# Reading an antibody interface on thioredoxin

A phenylalanine sits on a loop of the thioredoxin from Paraliobacillus, between a proline and a cysteine. An antibody Fv is modelled against this loop and the neighbouring helices and strands. Every structure here, and every gain, loss or lack of change, is a computational estimate rather than a measurement.

Target: MVPIVKDNLPVADELGAMTFIHSPFCGTCHLARQILVKIEEEAGKNLFNEMNAALFPAFMQNKKIESVPCLFTISMNGEEQRIYSFEKMAQLSSALTHNG

Starting Fv: VH: DVQLQESGPSLVKPSQTLSLTCSVTGDSITSDSWSWIRKFPGNRLEYMGYVDSSGETDYNPSLKSRISITRDTSKNQYYLDLNSVTTEDTATYYCANTAYDYWGQGTLVTVSA VL: DIVLTQSPATLSVTPGNSVSLSCRASQSKNSKLHWYQQKSHESPRLLIKAATTLVSGIPSRFSGSGSGTDFTLSINSVETEDFGMYFCQQTTFLWTTFGGGTKLEIK

Co-folded model of the target and the binder:
């Protein structure tokens, strides 16, 4: 995953961006990370940004991120999606790995 | 299983830097966030700060001017440096993942002349 | 800022009796509360996560209840191995803090 830091924060707002939002204080975020890392391994490339929510409170507020773990996505049309379900995160594997 | 072990001096003189090492086995330190916590003689716990999976840090504001947390991913270790210590920094220091599922055994550090 | 107040500071109990430990939080929004046990010369052990969820491997005599700002750890039929310190911890995805603790001791 590509880490989001102060210097590259705008990358998380790009069309097509997929950002794994986690917190150090989150007991289940490790499980979500494992799901997404496995998807990247199967795809053979980086697919996701990763963002520590504790370092970017304004982004959390502006994007209305209500819980972690969260996979925050921006479609090529600019549509925002917030995925909180591990099942839905795992289901991305078929869309991302089979479509190349 | 994930295991954490603190190491470092048990005695530090006032005004010096307290430096501790946490060795992590059973998982990569890039897979989680890792924190330092201390317990004072009166049994009060204090969260000190963390280093996240990407190497970014955040600290308890009460310590922010004196604390540094770093890591070495090749050694699978992370570190605490606490500058300008006083006798009030005497405590048992713990390393833990920041979700607090895994804790080290703790190491007593005494600050004394 | 989150402030956790645990009460009582010390609780004396005869083994076999039941007890309740209190934790009051100054804020509740977007937060979770956890309970830890720490025995002498040991590291803290997570007992209850998210106010009510018993951690795997923790005896069923431990239970958590409460919501909002008022939380309780209950120990049904205290055993001699249960004596020690009990801490509550409140987390948001931005910050964490620990309570001052309750010492559970033999009466």
């Amino acid at each position: 995953m590509v880490p989001i830091v102060k210097d590259n924060l705008p990358v998380a707002d790009e069309l097509g961006a997929m950002t794994f939002i986690h917190s150090p204080f989150c007991g289940t975020c490790h499980l979500a990370r494992q799901i997404l890392v496995k998807i990247e391994e199967e795809a053979g490339k980086n697919l996701f940004n990763e963002m520590n929510a504790a370092l970017f409170p304004a982004f959390m507020q502006n994007k209305k991120i209500e819980s972690v773990p969260c996979l925050f996505t921006i479609s090529m049309n600019g549509e925002e999606q917030r995925i909180y379900s591990f099942e839905k995160m795992a289901q991305l594997s078929s869309a991302l790995t089979h479509n190349g | 299983d994930v295991q954490l072990q603190e190491s470092g001096p048990s005695l530090v003189k006032p005004s010096q830097t307290l430096s501790l090492t946490c060795s992590v086995t059973g998982d990569s330190i890039t897979s989680d966030s890792w924190s330092w916590i201390r317990k004072f003689p009166g049994n009060r716990l204090e969260y000190m700060g963390y280093v996240d999976s990407s190497g970014e840090t955040d600290y308890n504001p009460s310590l922010k001017s004196r604390i540094s947390i770093t890591r070495d991913t090749s050694k699978n270790q992370y570190y605490l440096d606490l500058n300008s210590v006083t006798t009030e920094d005497t405590a048992t220091y713990y390393c833990a993942n920041t979700a607090y599922d895994y804790w080290g055994q703790g190491t007593l550090v005494t600050v004394s002349a | 800022d989150i402030v956790l107040t645990q009460s009582p500071a010390t609780l004396s109990v005869t083994p076999g009796n039941s007890v309740s430990l209190s934790c009051r939080a100054s804020q509740s929004k977007n937060s979770k509360l956890h309970w830890y046990q720490q025995k002498s010369h040991e590291s803290p052990r997570l007992l209850i996560k998210a106010a009510t969820t018993l951690v795997s491997g923790i005896p069923s005599r431990f239970s958590g209840s409460g919501s909002g700002t008022d939380f309780t750890l209950s120990i049904n039929s205290v055993e001699t191995e249960d004596f020690g310190m009990y801490f509550c911890q409140q987390t948001t995805f931005l910050w964490t803090t620990f309570g001052g603790g309750t010492k559970l001791e033999i009466k």

Numbering runs sequentially along each chain. Binder residues are marked VH or VL, and unmarked residues belong to the target. Each candidate is built from the best design so far and compared with it.

## The central loop and its flanks

What does VH S33I, in CDR-H1, do?

Prediction: The mutation is expected to reduce affinity. VH Ser33 rests against Pro24, and a bulkier, branched side chain may not fit there. The mutant cannot be placed reliably on the target, so this remains a guess.

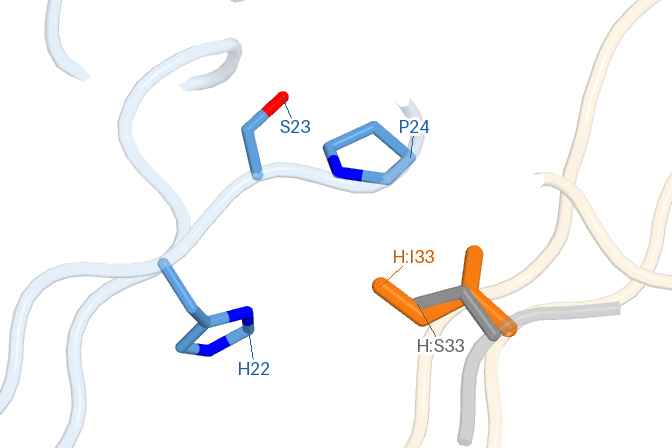
VH S33I beside His22, Ser23 and Pro24, with the old side chain gray, the new one orange and target residues blue. Throughout, dashed lines are the polar contacts of just the one model drawn; only those that persist from model to model count as bonds in the text.

How do VH S53L and VH E56D fare together in CDR-H2?

Prediction: The pair is predicted to be tolerated, without gain, and is not kept. Leucine gives up the serine's hydrogen bond to Arg33 and only grazes His22, Arg33 and Glu50. The shorter aspartate keeps Leu55 but loses Val5. VH Ser54 also leaves Pro3, while new CDR-L3 contacts with Glu66 and Ala53 may compensate.

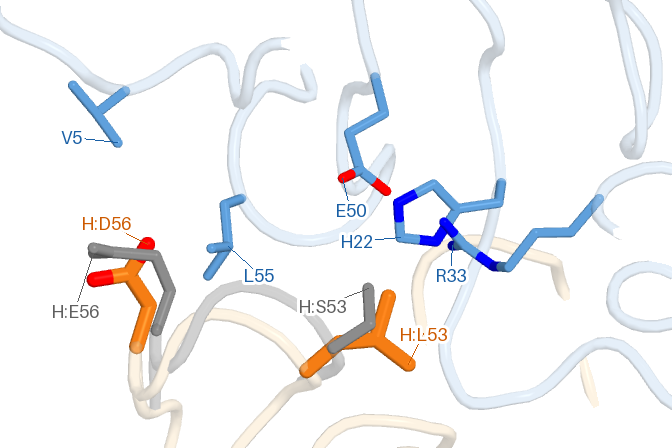
VH S53L and E56D with Val5, His22, Arg33, Glu50 and Leu55.

What follows from VL F93I in CDR-L3?

Prediction: The modelled interface improves, and the mutation is carried forward. Isoleucine retains the backbone hydrogen bond to Ser23 and the contact with Val68, but loses the ring's contacts with Ala53 and Met60. Those losses do not explain a gain; perhaps the smaller side chain sits more comfortably.

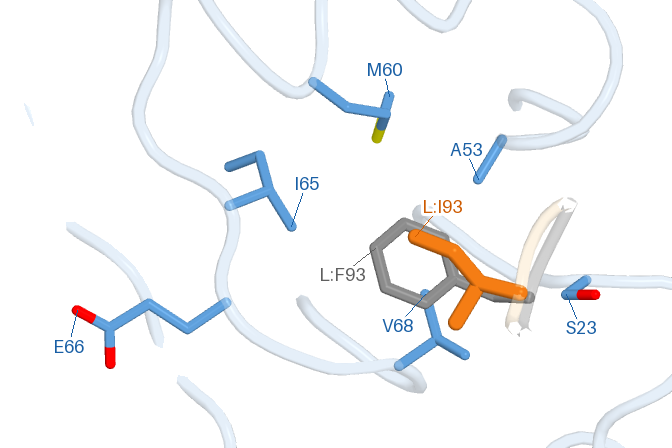
VL F93I with Ser23, Ala53, Met60, Ile65, Glu66 and Val68.

What happens with VH S53D?

Prediction: Predicted binding is weaker. In the best design so far, VH Ser53 hydrogen-bonds to both Arg33 and Glu50. Aspartate forms a salt bridge with Arg33 but brings its negative charge close to Glu50, and VH Ser54 loses Pro3. Repulsion plausibly outweighs the attraction.

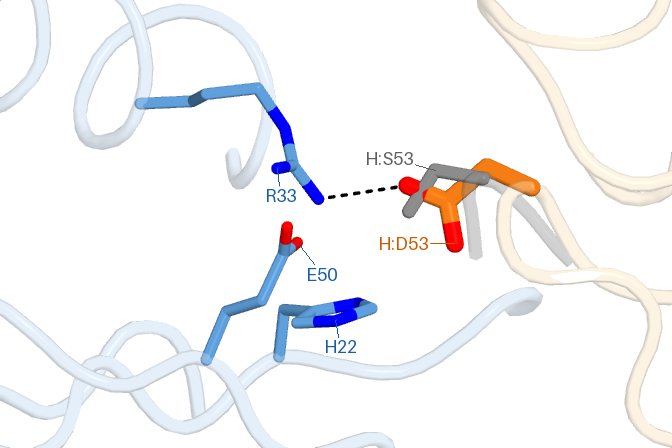
VH S53D with His22, Arg33 and Glu50.

How does a candidate with VH S31R, Y50H and T57Y plus VL T96I compare?

Prediction: The combination is predicted to be very damaging. VH Ser31 only brushes His30 and Arg33, as VH Thr57 does Leu55. In contrast, VH Tyr50 lies against Pro24 and Phe25 and hydrogen-bonds to Asn52, while VL Thr96 supports Phe25. Disturbing these central contacts is a likely cause, but no dependable complex emerges and no single mutation can be blamed.

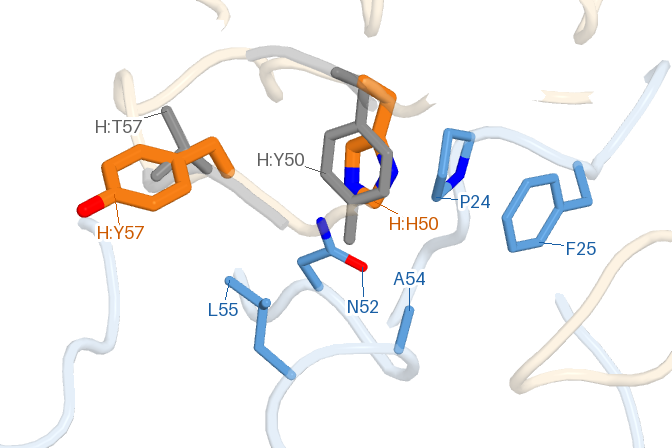
VH Y50H and T57Y with Pro24, Phe25, Asn52, Ala54 and Leu55.

## Around Asn52 and the adjoining helical patch

What do VL T91V and L94F do in CDR-L3?

Prediction: Together they are expected to enhance affinity greatly, and both are kept. Valine preserves the contact with Phe25, replacing a hydroxyl with a methyl group. Leucine reaches Ala54 and Pro57, whereas phenylalanine also covers Ala53 and Met60. Fuller burial of this nonpolar patch is a reasonable explanation, though the two contributions cannot be separated.

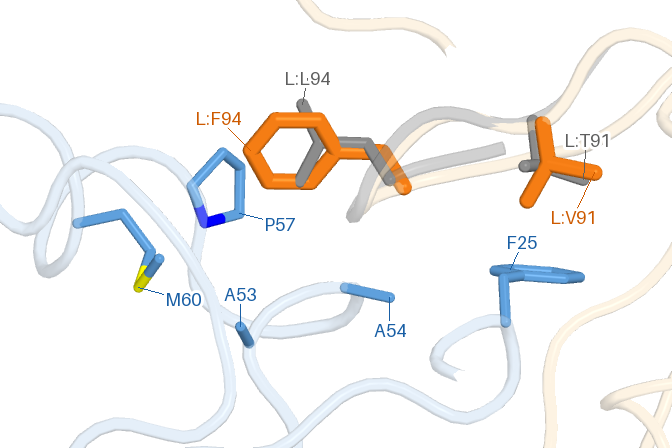
VL L94F and T91V with Phe25, Ala53, Ala54, Pro57 and Met60.

What is the effect of VH D52N in CDR-H2?

Prediction: The modelled interface deteriorates sharply. VH Asp52 hydrogen-bonds to the target's Asn52. An amide is similar in size to a carboxylate, but lacks its charge and swaps an acceptor for a donor. That may spoil the pairing, although the mutant's placement is too uncertain to tell.

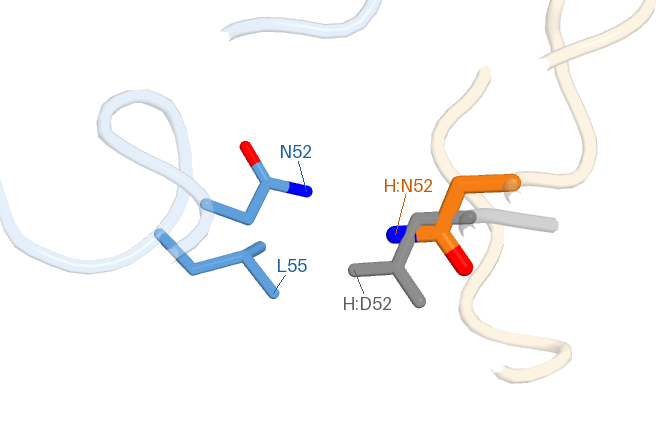
VH D52N with the target's Asn52 and Leu55.

What comes of combining VH S31A, Y50Q and T98S with VL F94M?

Prediction: Predicted binding is much weaker. VH Ala31 stays peripheral. VH Gln50 keeps Pro24 but loses Phe25 and Asn52. In CDR-H3, VH Ser98 also loses Phe25, while gaining hydrogen bonds to the Cys26 backbone. VL Met94 leaves Ala53 and Met60. New contacts with Gly27 and Glu66 apparently cannot offset the thinner nonpolar packing.

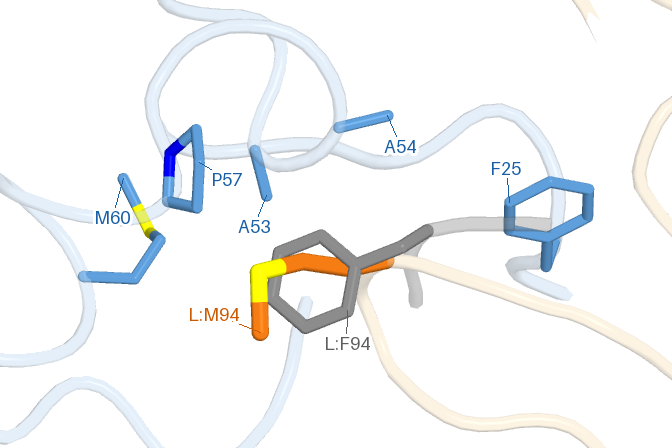
VL F94M with Phe25, Ala53, Ala54, Pro57 and Met60.

Where do VL I93L and F94R lead?

Prediction: The pair is predicted to be very harmful. VL Ile93 now touches Ala53, Ser67 and Val68; leucine keeps only Val68 and the backbone bond to Ser23. Arginine loses Ala53 and Met60, and VH Asp58 slips off Leu55. A charged group probably suits this nonpolar patch poorly, though either mutation could contribute.

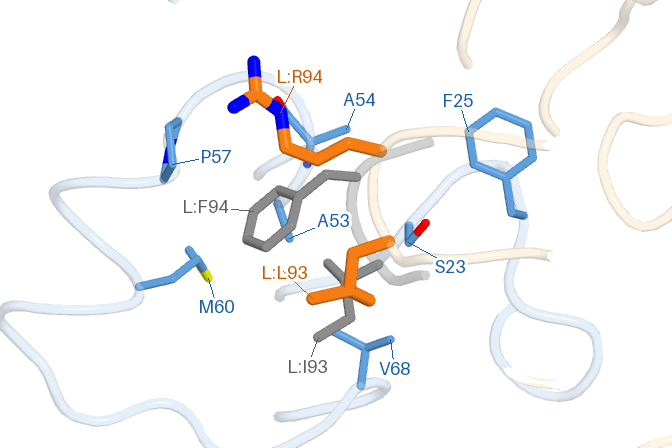
VL I93L and F94R with Ser23, Phe25, Ala53, Ala54, Pro57, Met60 and Val68.

How does VH Y50M fare alone?

Prediction: It is expected to reduce affinity severely, and no trustworthy binding arrangement is found. Methionine offers neither a flat ring for Pro24 and Phe25 nor a hydroxyl for Asn52. Consistent with the histidine and glutamine candidates, this suggests the position needs tyrosine's particular combination.

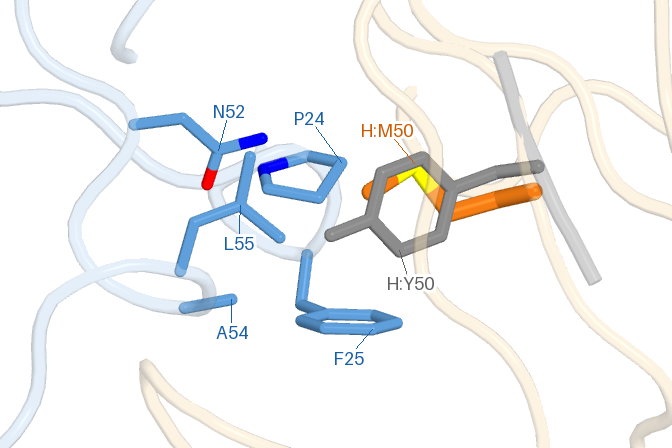
VH Y50M with Pro24, Phe25, Asn52, Ala54 and Leu55.

What does VL I93P do?

Prediction: The modelled interface deteriorates greatly. Proline retains Val68 and the backbone bond to Ser23, but loses Ala53 and Ser67. Its ring also restricts the backbone, which may strain CDR-L3 in a way the contacts do not show.

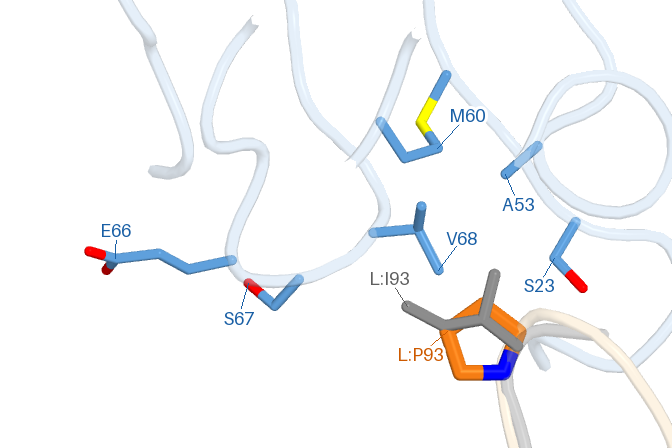
VL I93P with Ser23, Ala53, Met60, Glu66, Ser67 and Val68.

How do VH E56Y and D58Y compare?

Prediction: These mutations are predicted to be highly damaging. VH Tyr56 keeps Leu55 but loses Val5, and VH Tyr58 hardly reaches Leu55, which the aspartate contacts well. VH Ser54 gains a hydrogen bond to Glu50, yet the rings themselves seem to fit this edge poorly.

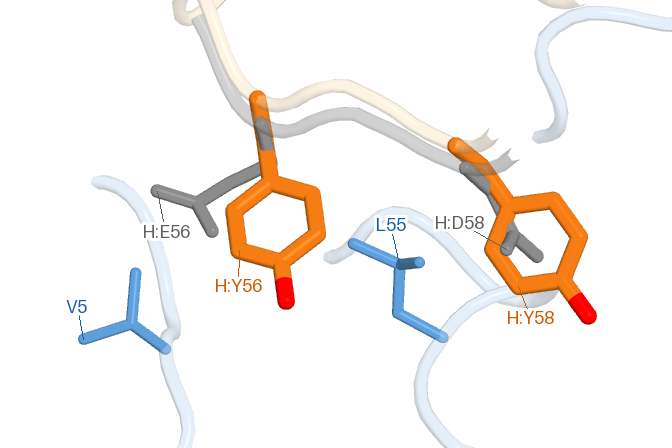
VH E56Y and D58Y with Val5 and Leu55.

## The Arg33–Glu50 region and the heavy-chain loops

What results from VH S53Y, S54L and A99L with VL T92N?

Prediction: The set is predicted to be advantageous, and all four are carried forward. VH Tyr53 keeps the hydrogen bonds to Arg33 and Glu50, adds one to His22, and lies against His22 and Arg33. VH Leu54 adds Glu50 to the Pro3 contact. VH Leu99 settles against Phe25, Cys26 and Gly27, a loop that alanine only skims. VL Asn92 remains marginal near Ser23 and Phe25, and VH Thr98 gains a hydrogen bond to the Pro24 backbone. The larger side chains probably fill unused space, but the credit is shared.

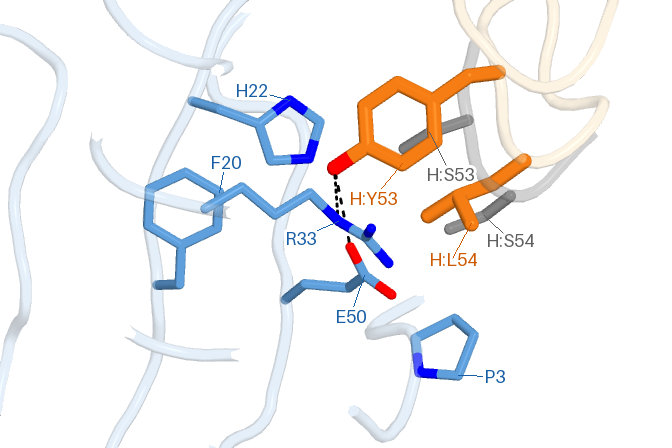
VH S53Y and S54L with Pro3, Phe20, His22, Arg33 and Glu50.

What about VH T98V in CDR-H3?

Prediction: The mutation is predicted to be harmless but no better, so threonine stays. Similarly shaped valine still meets Pro24 and Phe25, though the bond to the Pro24 backbone disappears, as does VH Ser33's contact with Pro24. Shape seems to matter more here than the hydroxyl.

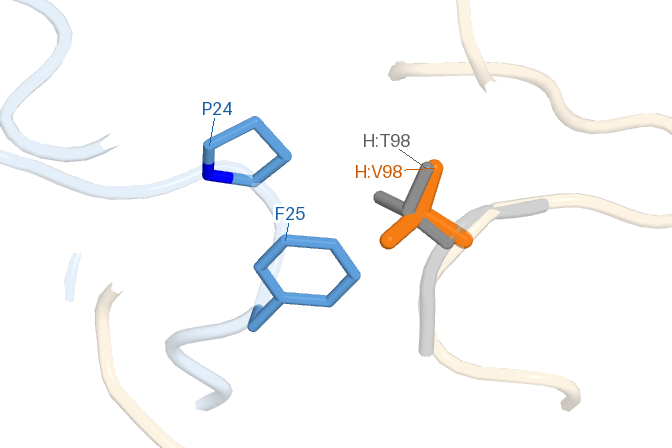
VH T98V with Pro24 and Phe25.

What follows from VH L54D with VL F94L?

Prediction: Predicted binding is far weaker. Aspartate still touches Pro3 but puts like charge beside Glu50. VL Leu94 keeps only Ala54, uncovering Ala53, Pro57 and Met60. VH Tyr53 also loses its bonds to Arg33 and Glu50, and VH Leu99 leaves Phe25. Both repulsion and lost packing may be responsible.

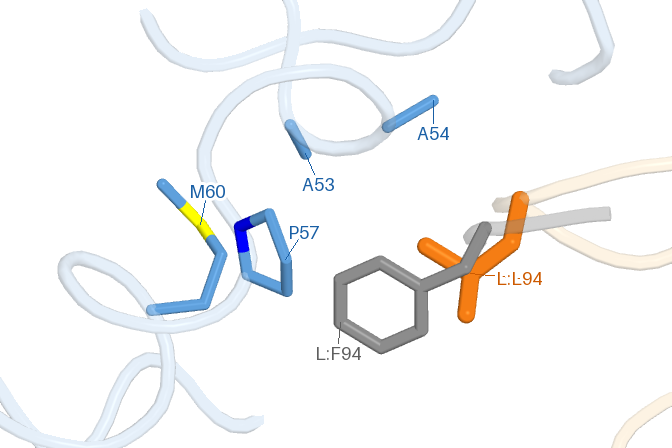
VL F94L with Ala53, Ala54, Pro57 and Met60.

What is the effect of VH Y53F?

Prediction: The mutation is expected to reduce affinity. The ring still lies against His22 and Arg33, but the hydrogen bonds to these residues and Glu50 vanish. Since only the hydroxyl is removed, it appears to be what makes a ring suit this polar cluster.

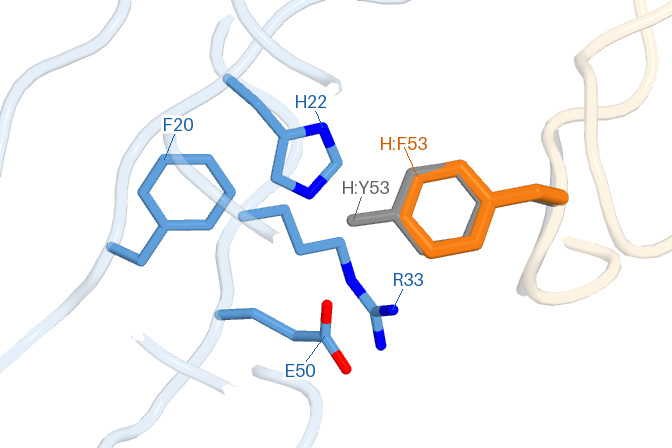
VH Y53F with Phe20, His22, Arg33 and Glu50.

## What this target wants

The best design overall carries VH S53Y, S54L and A99L with VL T91V, T92N, F93I and L94F. Its interface is modelled with confidence, and its predicted binding is much stronger than the starting Fv's.

Final Fv: VH: DVQLQESGPSLVKPSQTLSLTCSVTGDSITSDSWSWIRKFPGNRLEYMGYVDYLGETDYNPSLKSRISITRDTSKNQYYLDLNSVTTEDTATYYCANTLYDYWGQGTLVTVSA VL: DIVLTQSPATLSVTPGNSVSLSCRASQSKNSKLHWYQQKSHESPRLLIKAATTLVSGIPSRFSGSGSGTDFTLSINSVETEDFGMYFCQQVNIFWTTFGGGTKLEIK

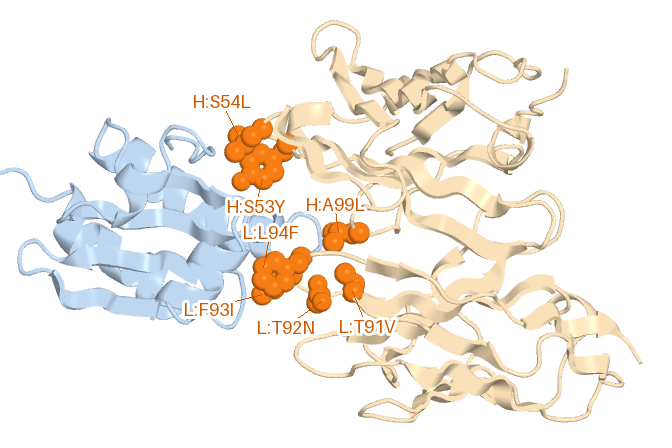
The whole final complex, with the target pale blue, the binder pale orange and side chains that differ from the start as orange spheres.

The predictions favor enclosing Pro24 and Phe25 with VH Tyr50, a small VH Ser33 and threonine or valine at VH 98. VH Tyr47, VH Leu99, VL Val91 and VL Thr96 complete that surround, though none is tested alone. They also favor isoleucine at VL 93 beside Val68, and a phenylalanine at VL 94 spanning Ala53, Ala54, Pro57 and Met60.

On the polar side, they favor VH Asp52 opposite Asn52 and a hydroxyl-bearing VH Tyr53 among His22, Arg33 and Glu50, with uncharged VH Leu54 alongside. They argue against negative charge near Glu50, replacing VH Tyr50 or Asp52, proline at VL 93, and paired tyrosines at VH 56 and 58. Every candidate that gives up the VL 94 ring also fares much worse, though always with other mutations present.